# Mutating a minibinder against ComK

This site on ComK, a competence protein from Bacillaceae, posed a mixed chemical problem: a strand edge offered backbone hydrogen bonds, while exposed aromatic rings lay close to charged side chains. A binder had to cover the nonpolar surface without leaving buried polar groups unpaired. All structures and binding outcomes here were predicted, with no experimental measurements behind them.

Target sequence: MNLFIQGHYIITYSLMYMISRYDRYGNPFTQIVETGRTIFINKSPIEVLAYSLRCIGCTLDGAIESSKWMLKMEKMVPIVANPFQEVVLFPTRSLTHEDSIWFNPYHIRRTSNIKGKTLIILSNLSSLYIPTRISSFNTKIQSVEQLKKMTTEVANGTFTMVLESEKRKEVKKTNTKQKD

Starting 67-residue minibinder: MTLAELVEEFFEEYFGDIDIPFTFSNVSVTVLDDGTVRIENLETGFEVYLYGQIAEDFLEYLKERMQ

Predicted starting complex, target first:
């Protein structure tokens, strides 16, 4: 896949994580870490995400709204970054936080609790040590897996007769609509 | 001064103390059609891409030091 279409980076299944950084002059940039390479772009992670989605016919705002609707969540939602390759990313902080790290759970092989923080082993055997508690981090991974499952079923034209759980029917305010 | 040493100097000066999971020992620098710079470690095949202004600053850095 061409990573630089019309001057924009396209997020693919190879992305392991991307992280906000600052150069020696204080200018923001993003380091995108793929399994076999690193890419440096003078854009914030949210800008990288927005441009990548635009290149494949989507918008960041639309992806956020869809995630909130599907997961019945109000904040801190994972984002379908590339529905064609089933790439769903989650941030370690709020969507616009300058210090947020965006992870692709597909590449997370193991998480370990070390002194209240999280050690992450990635698919290329590299590692990251982050100050997020492991329970919070793993909960975000679970929400990504749920979103990925739901969007894949819709995209394949598979109507899921997801009979709402007894708990969801008790909410009674809205139903998740699904296309047949 | 070798190209690899110049690349390492640029990364240190431009990005500061950044933990990059590779080393530059023997490199190839390529400028792509859109101005993106690809730096390849010829011994491992690991690639680094510099996009936009970062790429321009890198090429200017090399021009100044390779005279």
């Amino acid at each position: 896949m061409n990573l630089f279409i019309q001057g924009h980076y396209i997020i693919t299944y190879s992305l392991m994580y991307m992280i906000s950084r600052y150069d020696r002059y204080g200018n923001p940039f993003t380091q995108i870490v793929e399994t076999g390479r690193t890419i440096f772009i003078n854009k914030s992670p949210i800008e990288v995400l927005a441009y990548s989605l635009r290149c494949i016919g989507c918008t960041l705002d639309g992806a956020i709204e869809s995630s909130k609707w599907m997961l019945k969540m109000e904040k801190m939602v994972p984002i379908v970054a590339n529905p064609f390759q089933e790439v769903v990313l989650f941030p370690t902080r709020s969507l616009t936080h300058e210090d947020s790290i965006w992870f692709n759970p597909y590449h997370i092989r193991r998480t370990s609790n070390i002194k209240g923080k999280t050690l992450i082993i990635l698919s290329n055997l590299s590692s990251l040590y982050i100050p997020t508690r492991i329970s919070s981090f793993n909960t975000k991974i679970q929400s990504v897996e749920q979103l990925k499952k739901m969007t894949t079923e819709v995209a394949n034209g598979t109507f899921t007769m997801v009979l709402e759980s007894e708990k969801r029917k008790e909410v009674k305010k809205t139903n998740t609509k699904q296309k047949d | 001064m070798t190209l690899a040493e110049l690349v390492e100097e640029f990364f240190e000066e431009y990005f500061g103390d950044i933990d990059i999971p590779f080393t530059f020992s023997n490199v190839s620098v390529t400028v792509l059609d859109d101005g993106t710079v690809r730096i390849e470690n010829l011994e491992t095949g690991f690639e680094v891409y510099l996009y936009g202004q970062i790429a321009e600053d890198f090429l200017e850095y090399l021009k100044e030091r390779m005279q």

In the starting model, the binder's third strand paired with target Thr38 and Phe40 through the backbones of Glu47, Tyr49 and Tyr51. Binder Phe11, Phe15, Ile18, Ile20, Val48, Leu50 and Ile54 gathered around target Phe40, and the first helix reached target Asp23 and Arg24. Each mutant was made from, and compared with, the best design so far, called the reference.

## E47Y

Following E47Y, the complex showed impaired predicted binding. This third-strand position kept its backbone hydrogen bond to target Thr38, and the new ring lay against target Arg37. That added contact did not explain the loss, and Glu47 stayed.

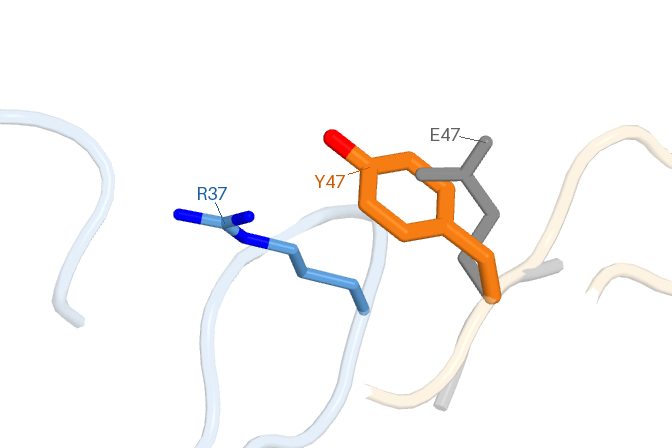
E47Y beside target Arg37, with the old side chain in gray, the new one in orange and the target in blue. Here and below, any dashes link polar atoms that lie close in one sampled model; the text follows the consensus of the predictions, so the two can differ.

## E13D, Y14F and Y51D

For E13D, Y14F and Y51D together, the computed verdict was a large loss. In the reference, binder Glu13 and Tyr14 hydrogen-bonded to target Arg24, while binder Tyr51 rested against target Phe4, Gly7 and Ile41. The mutant could not be placed reliably. Putting a short acid at the largely nonpolar Tyr51 contact may have been costly, but no mutation was isolated.

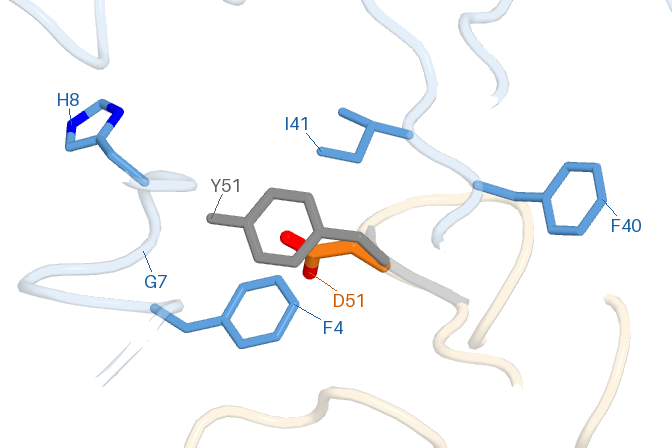
Y51D, laid onto the earlier design's pose, with target Phe4, Gly7, His8, Phe40 and Ile41.

## F11W, E13P and Y14M

With F11W, E13P and Y14M in place, predicted engagement was far worse than for the reference. The original first-helix residues had contacted target Phe40, Arg24 and Asp23; the mutant's docking was uncertain. Proline might have distorted the helix, or tryptophan crowded target Phe40.

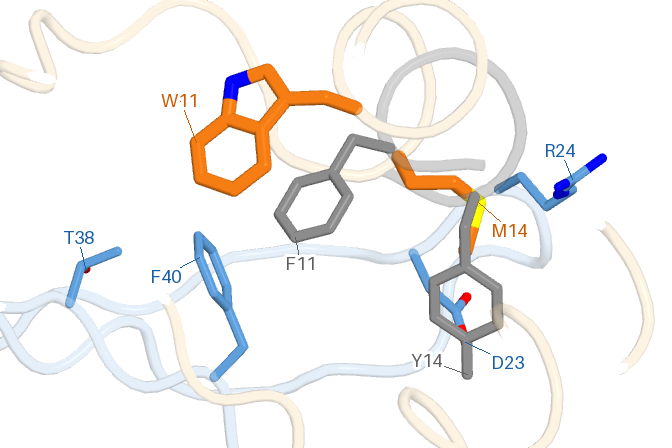
Y14M and F11W with target Asp23, Arg24, Thr38 and Phe40.

## L50V

Following L50V, modelled binding weakened. Binder Leu50 had reached from the third strand to target Phe40, and no dependable arrangement emerged for valine. Although valine suits strands, its shorter side chain may have covered the ring less well. The starting design remained the reference.

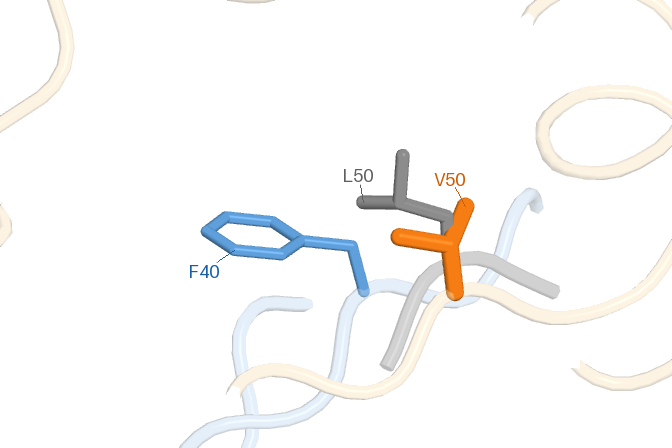
L50V beside target Phe40.

## E12K, F46M and Q53R

The predicted verdict on E12K, F46M and Q53R was a large gain. Binder position 12, in the first helix, made no lasting target contact before or after. On the third strand, Phe46 had lain across target Gly36, Arg37 and Thr38, whereas Met46 met only Gly36. In the second helix, Gln53 had grazed target Asn42, and Arg53 formed a backbone hydrogen bond with it.

The new bond, methionine's flexibility or the more positive overall charge could have helped, but their effects were not separated. All three mutations were carried forward.

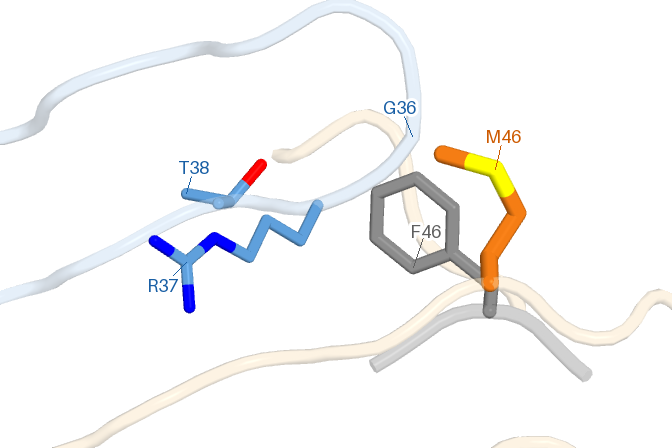
F46M with target Gly36, Arg37 and Thr38.

## Y14K

With Y14K in place, the target was predicted to be engaged better than by the reference, where binder Tyr14 now only brushed target Asp23. Lys14 lay against Asp23, formed a salt bridge with it and made a backbone hydrogen bond with target Arg24. A long, positive side chain plausibly suited this acidic spot better than a neutral ring.

Elsewhere, binder Pro21 gained contact with target Thr38, and binder Glu47 added a backbone bond to target Gly36. This mutant became the reference.

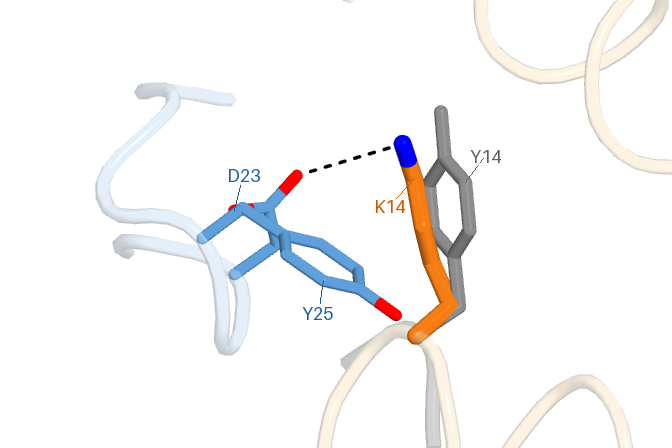
Y14K with target Asp23 and Tyr25.

## D17E

Following D17E, predicted binding was essentially unchanged. Neither acid held a consistent target contact from this loop position, so the extra methylene probably mattered little. Binder Ile18 lost contact with target Phe29 at no apparent cost. Asp17 was retained.

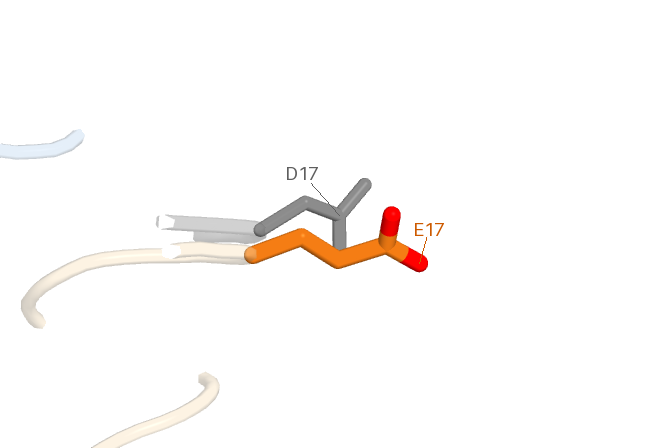
D17E, with no target residue near enough to be drawn.

## G52Q

For G52Q, the computed verdict was a large loss. Binder Gly52, in the loop after the third strand, had only skimmed target Asn42. Glutamine hydrogen-bonded to target His8 and the Gly7 backbone and touched Ile41, but binder Ile54 lost target Phe29. Glycine may have allowed a turn that seated the second helix, a benefit the new bonds could not replace.

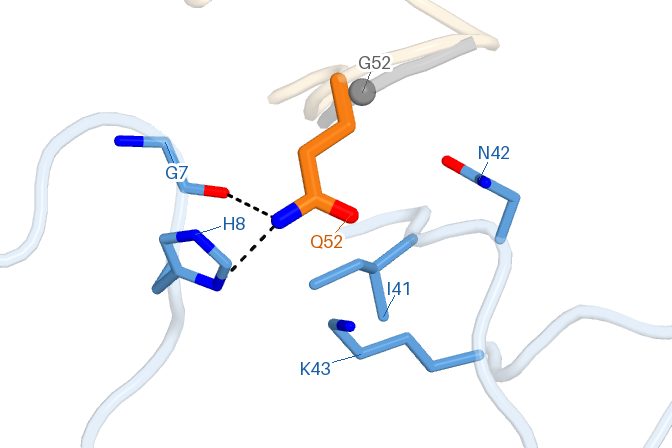
G52Q with target Gly7, His8, Ile41, Asn42 and Lys43.

## F15L

With F15L in place, modelled engagement fell far below that of the reference. From the first helix, Phe15 had spanned target Phe29 and Phe40; leucine reached only Phe29. The binder also lost the Lys14 salt bridge, the Asp19 backbone bond to target Gln31 and the Pro21 contact with target Thr38. Hydrophobicity alone seemed insufficient, and the ring probably helped position its neighbors.

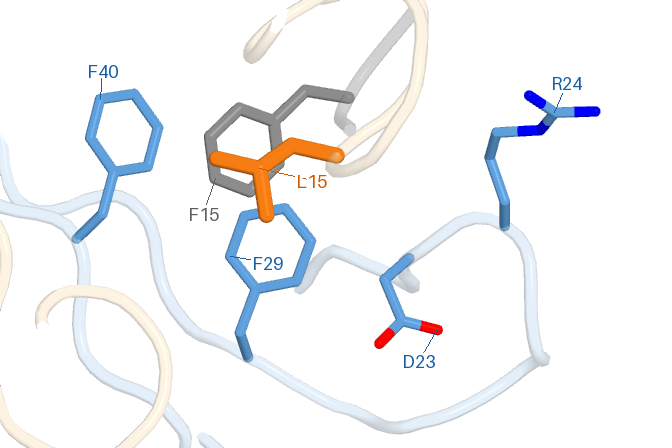
F15L with target Asp23, Arg24, Phe29 and Phe40.

## D17E, I20P and G52Q

Following D17E, I20P and G52Q, predicted binding was impaired. Binder position 17 stayed clear of the target, Pro20 gave up isoleucine's contact with target Phe40, and Gln52 met target Gln6 and Ile41. Nearby contacts shifted: binder Phe22 reached Phe40, Ile18 left target Arg21 and Phe29, and the Asp19 backbone bond moved from target Gln31 to Arg21. This rearrangement might explain why the loss was milder than with G52Q alone.

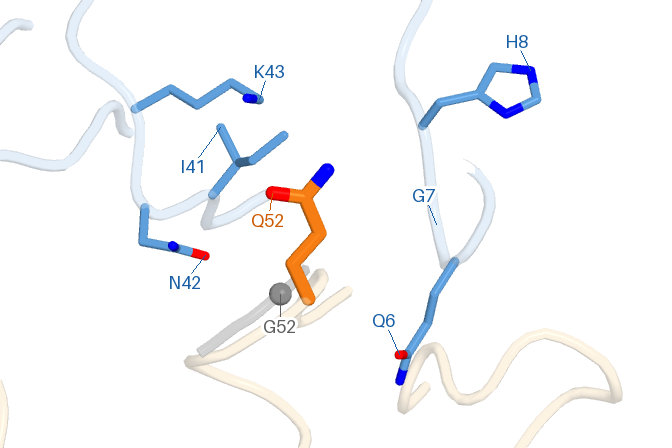
G52Q with target Gln6, Gly7, His8, Ile41, Asn42 and Lys43.

## F15Y, D19E and L50K

The predicted verdict on F15Y, D19E and L50K was a large loss. Binder Phe15 and Leu50 had both covered target Phe40, and Asp19 had bonded to target Gln31. The mutant's position was too uncertain to assign contacts. Bringing lysine's charge into the nonpolar cluster was a plausible, unproven cause.

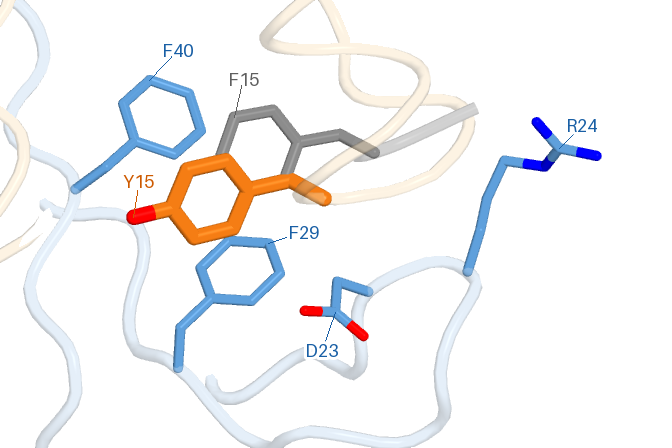
F15Y, laid onto the earlier design's pose, with target Asp23, Arg24, Phe29 and Phe40.

## F15Y, I20V and M46F

With F15Y, I20V and M46F in place, computed engagement was far worse than for the reference. Binder Tyr15 kept both aromatic partners and added target Asp23, while Phe46 regained target Arg37 and Thr38. However, the shorter Val20 missed target Phe40, and binder Asp19 and Pro21 lost their holds on target Gln31 and Thr38. A loosened loop may have outweighed the additions, though no single mutation could be blamed.

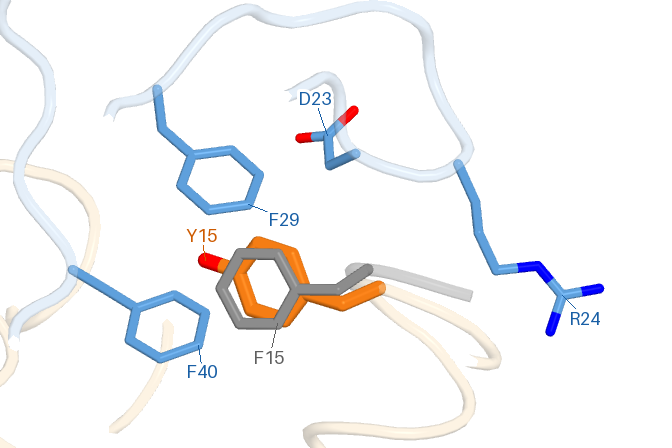
F15Y with target Asp23, Arg24, Phe29 and Phe40.

## I20T

Following I20T, the complex showed weaker predicted binding. Isoleucine had pressed against target Phe40 from the binder's loop, whereas threonine hardly reached it. Binder Ile18 also lost target Arg21. A smaller, more polar side chain was probably a poorer cover for the ring.

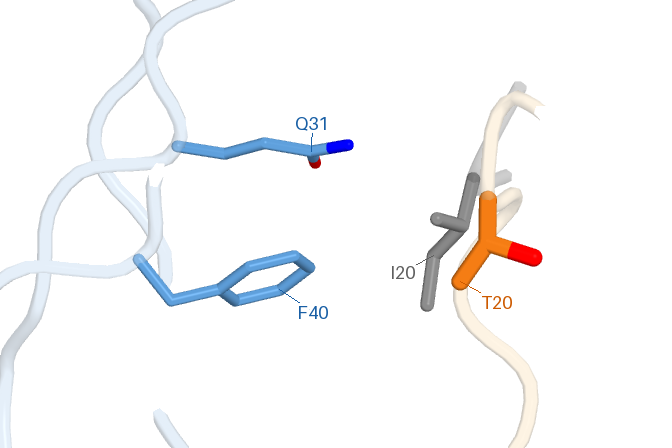
I20T with target Gln31 and Phe40.

## E47S

For E47S, the computed verdict was neutral. Serine preserved the backbone bonds to target Gly36 and Thr38, although binder Pro21 lost its Thr38 contact. Position 47 therefore seemed to work mainly through its backbone, and the earlier tyrosine penalty may have reflected bulk more than lost charge. Glu47 was kept.

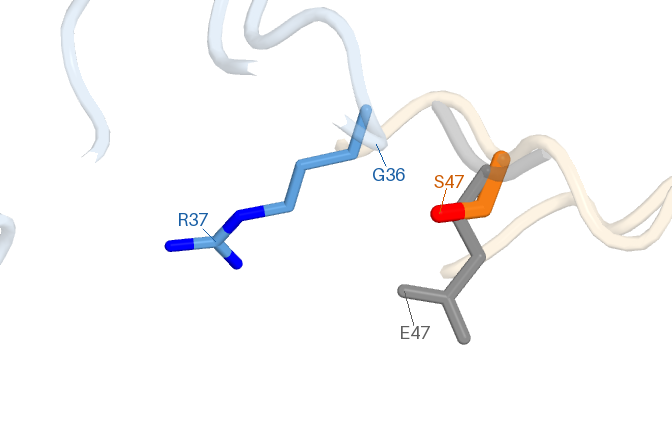
E47S with target Gly36 and Arg37.

## F15Y, P21E and V48P

With F15Y, P21E and V48P in place, the target was predicted to be engaged far less well than by the reference. Binder Phe15 and Val48 had contacted target Phe40, and Pro21 had met target Thr38. No trustworthy docking emerged for the mutant. Proline lacks a backbone NH and could have disrupted the pairing strand, but V48P was not tested alone.

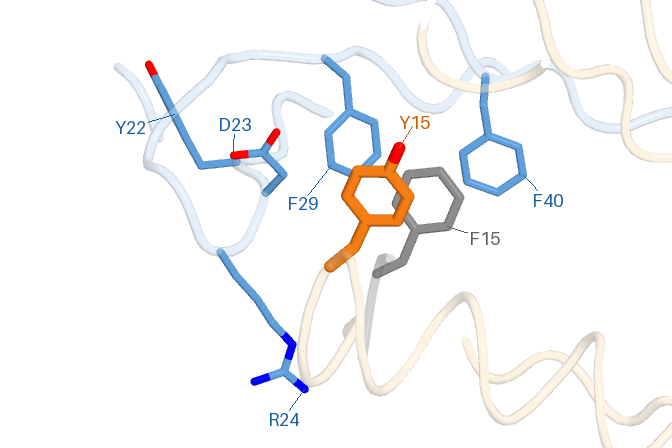
F15Y with target Tyr22, Asp23, Arg24, Phe29 and Phe40.

## T36I

Following T36I, modelled binding stayed about the same. On the binder's second strand, isoleucine turned a glancing contact with target Gly7 into a closer one, while binder Pro21 lost target Thr38. These changes may have been minor or offset each other, and the mutation was not kept.

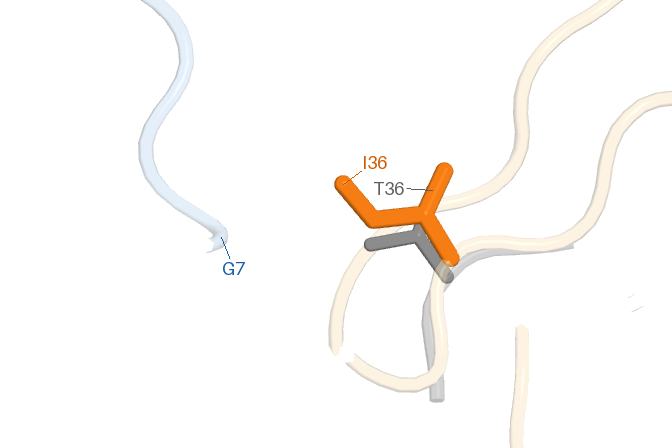
T36I beside target Gly7.

## The resulting design

The best design carried E12K, Y14K, F46M and Q53R and was predicted to bind far better than the start, with a confidently modelled interface.

Final sequence: MTLAELVEEFFKEKFGDIDIPFTFSNVSVTVLDDGTVRIENLETGMEVYLYGRIAEDFLEYLKERMQ

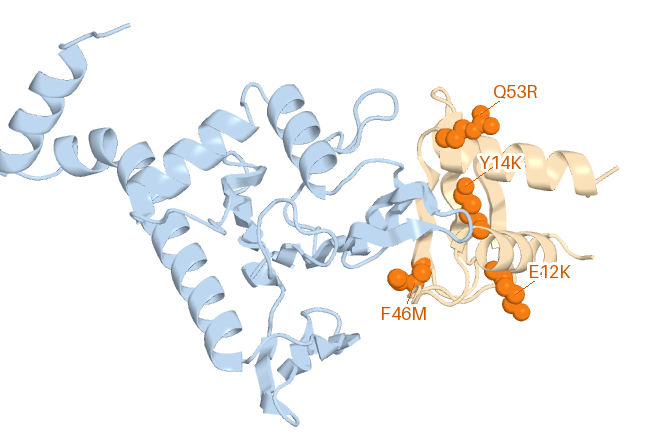
The final complex, with the target in pale blue, the binder in pale orange and side chains that differ from the start as orange spheres.

## What ComK wanted from a binder

The predictions favored backbone pairing from binder positions 47, 49 and 51 to target Gly36, Thr38 and Phe40, backed by a nonpolar cluster around target Phe29 and Phe40. Single mutations supported phenylalanine at binder position 15, isoleucine at 20 and leucine at 50; Phe11, Ile18, Val48 and Ile54 completed the modelled cluster. At its edges, the predictions preferred lysine at 14, opposite target Asp23, and glycine at 52. Binder Lys12, Met46 and Arg53 were supported only as a set.

Glutamate at 17, isoleucine at 36 and serine at 47 were tolerated. The predictions disfavored smaller or more polar side chains in the cluster, tyrosine at 47 and glutamine at 52. Prolines in the first helix or pairing strand also looked risky, although that evidence came only from combined mutations.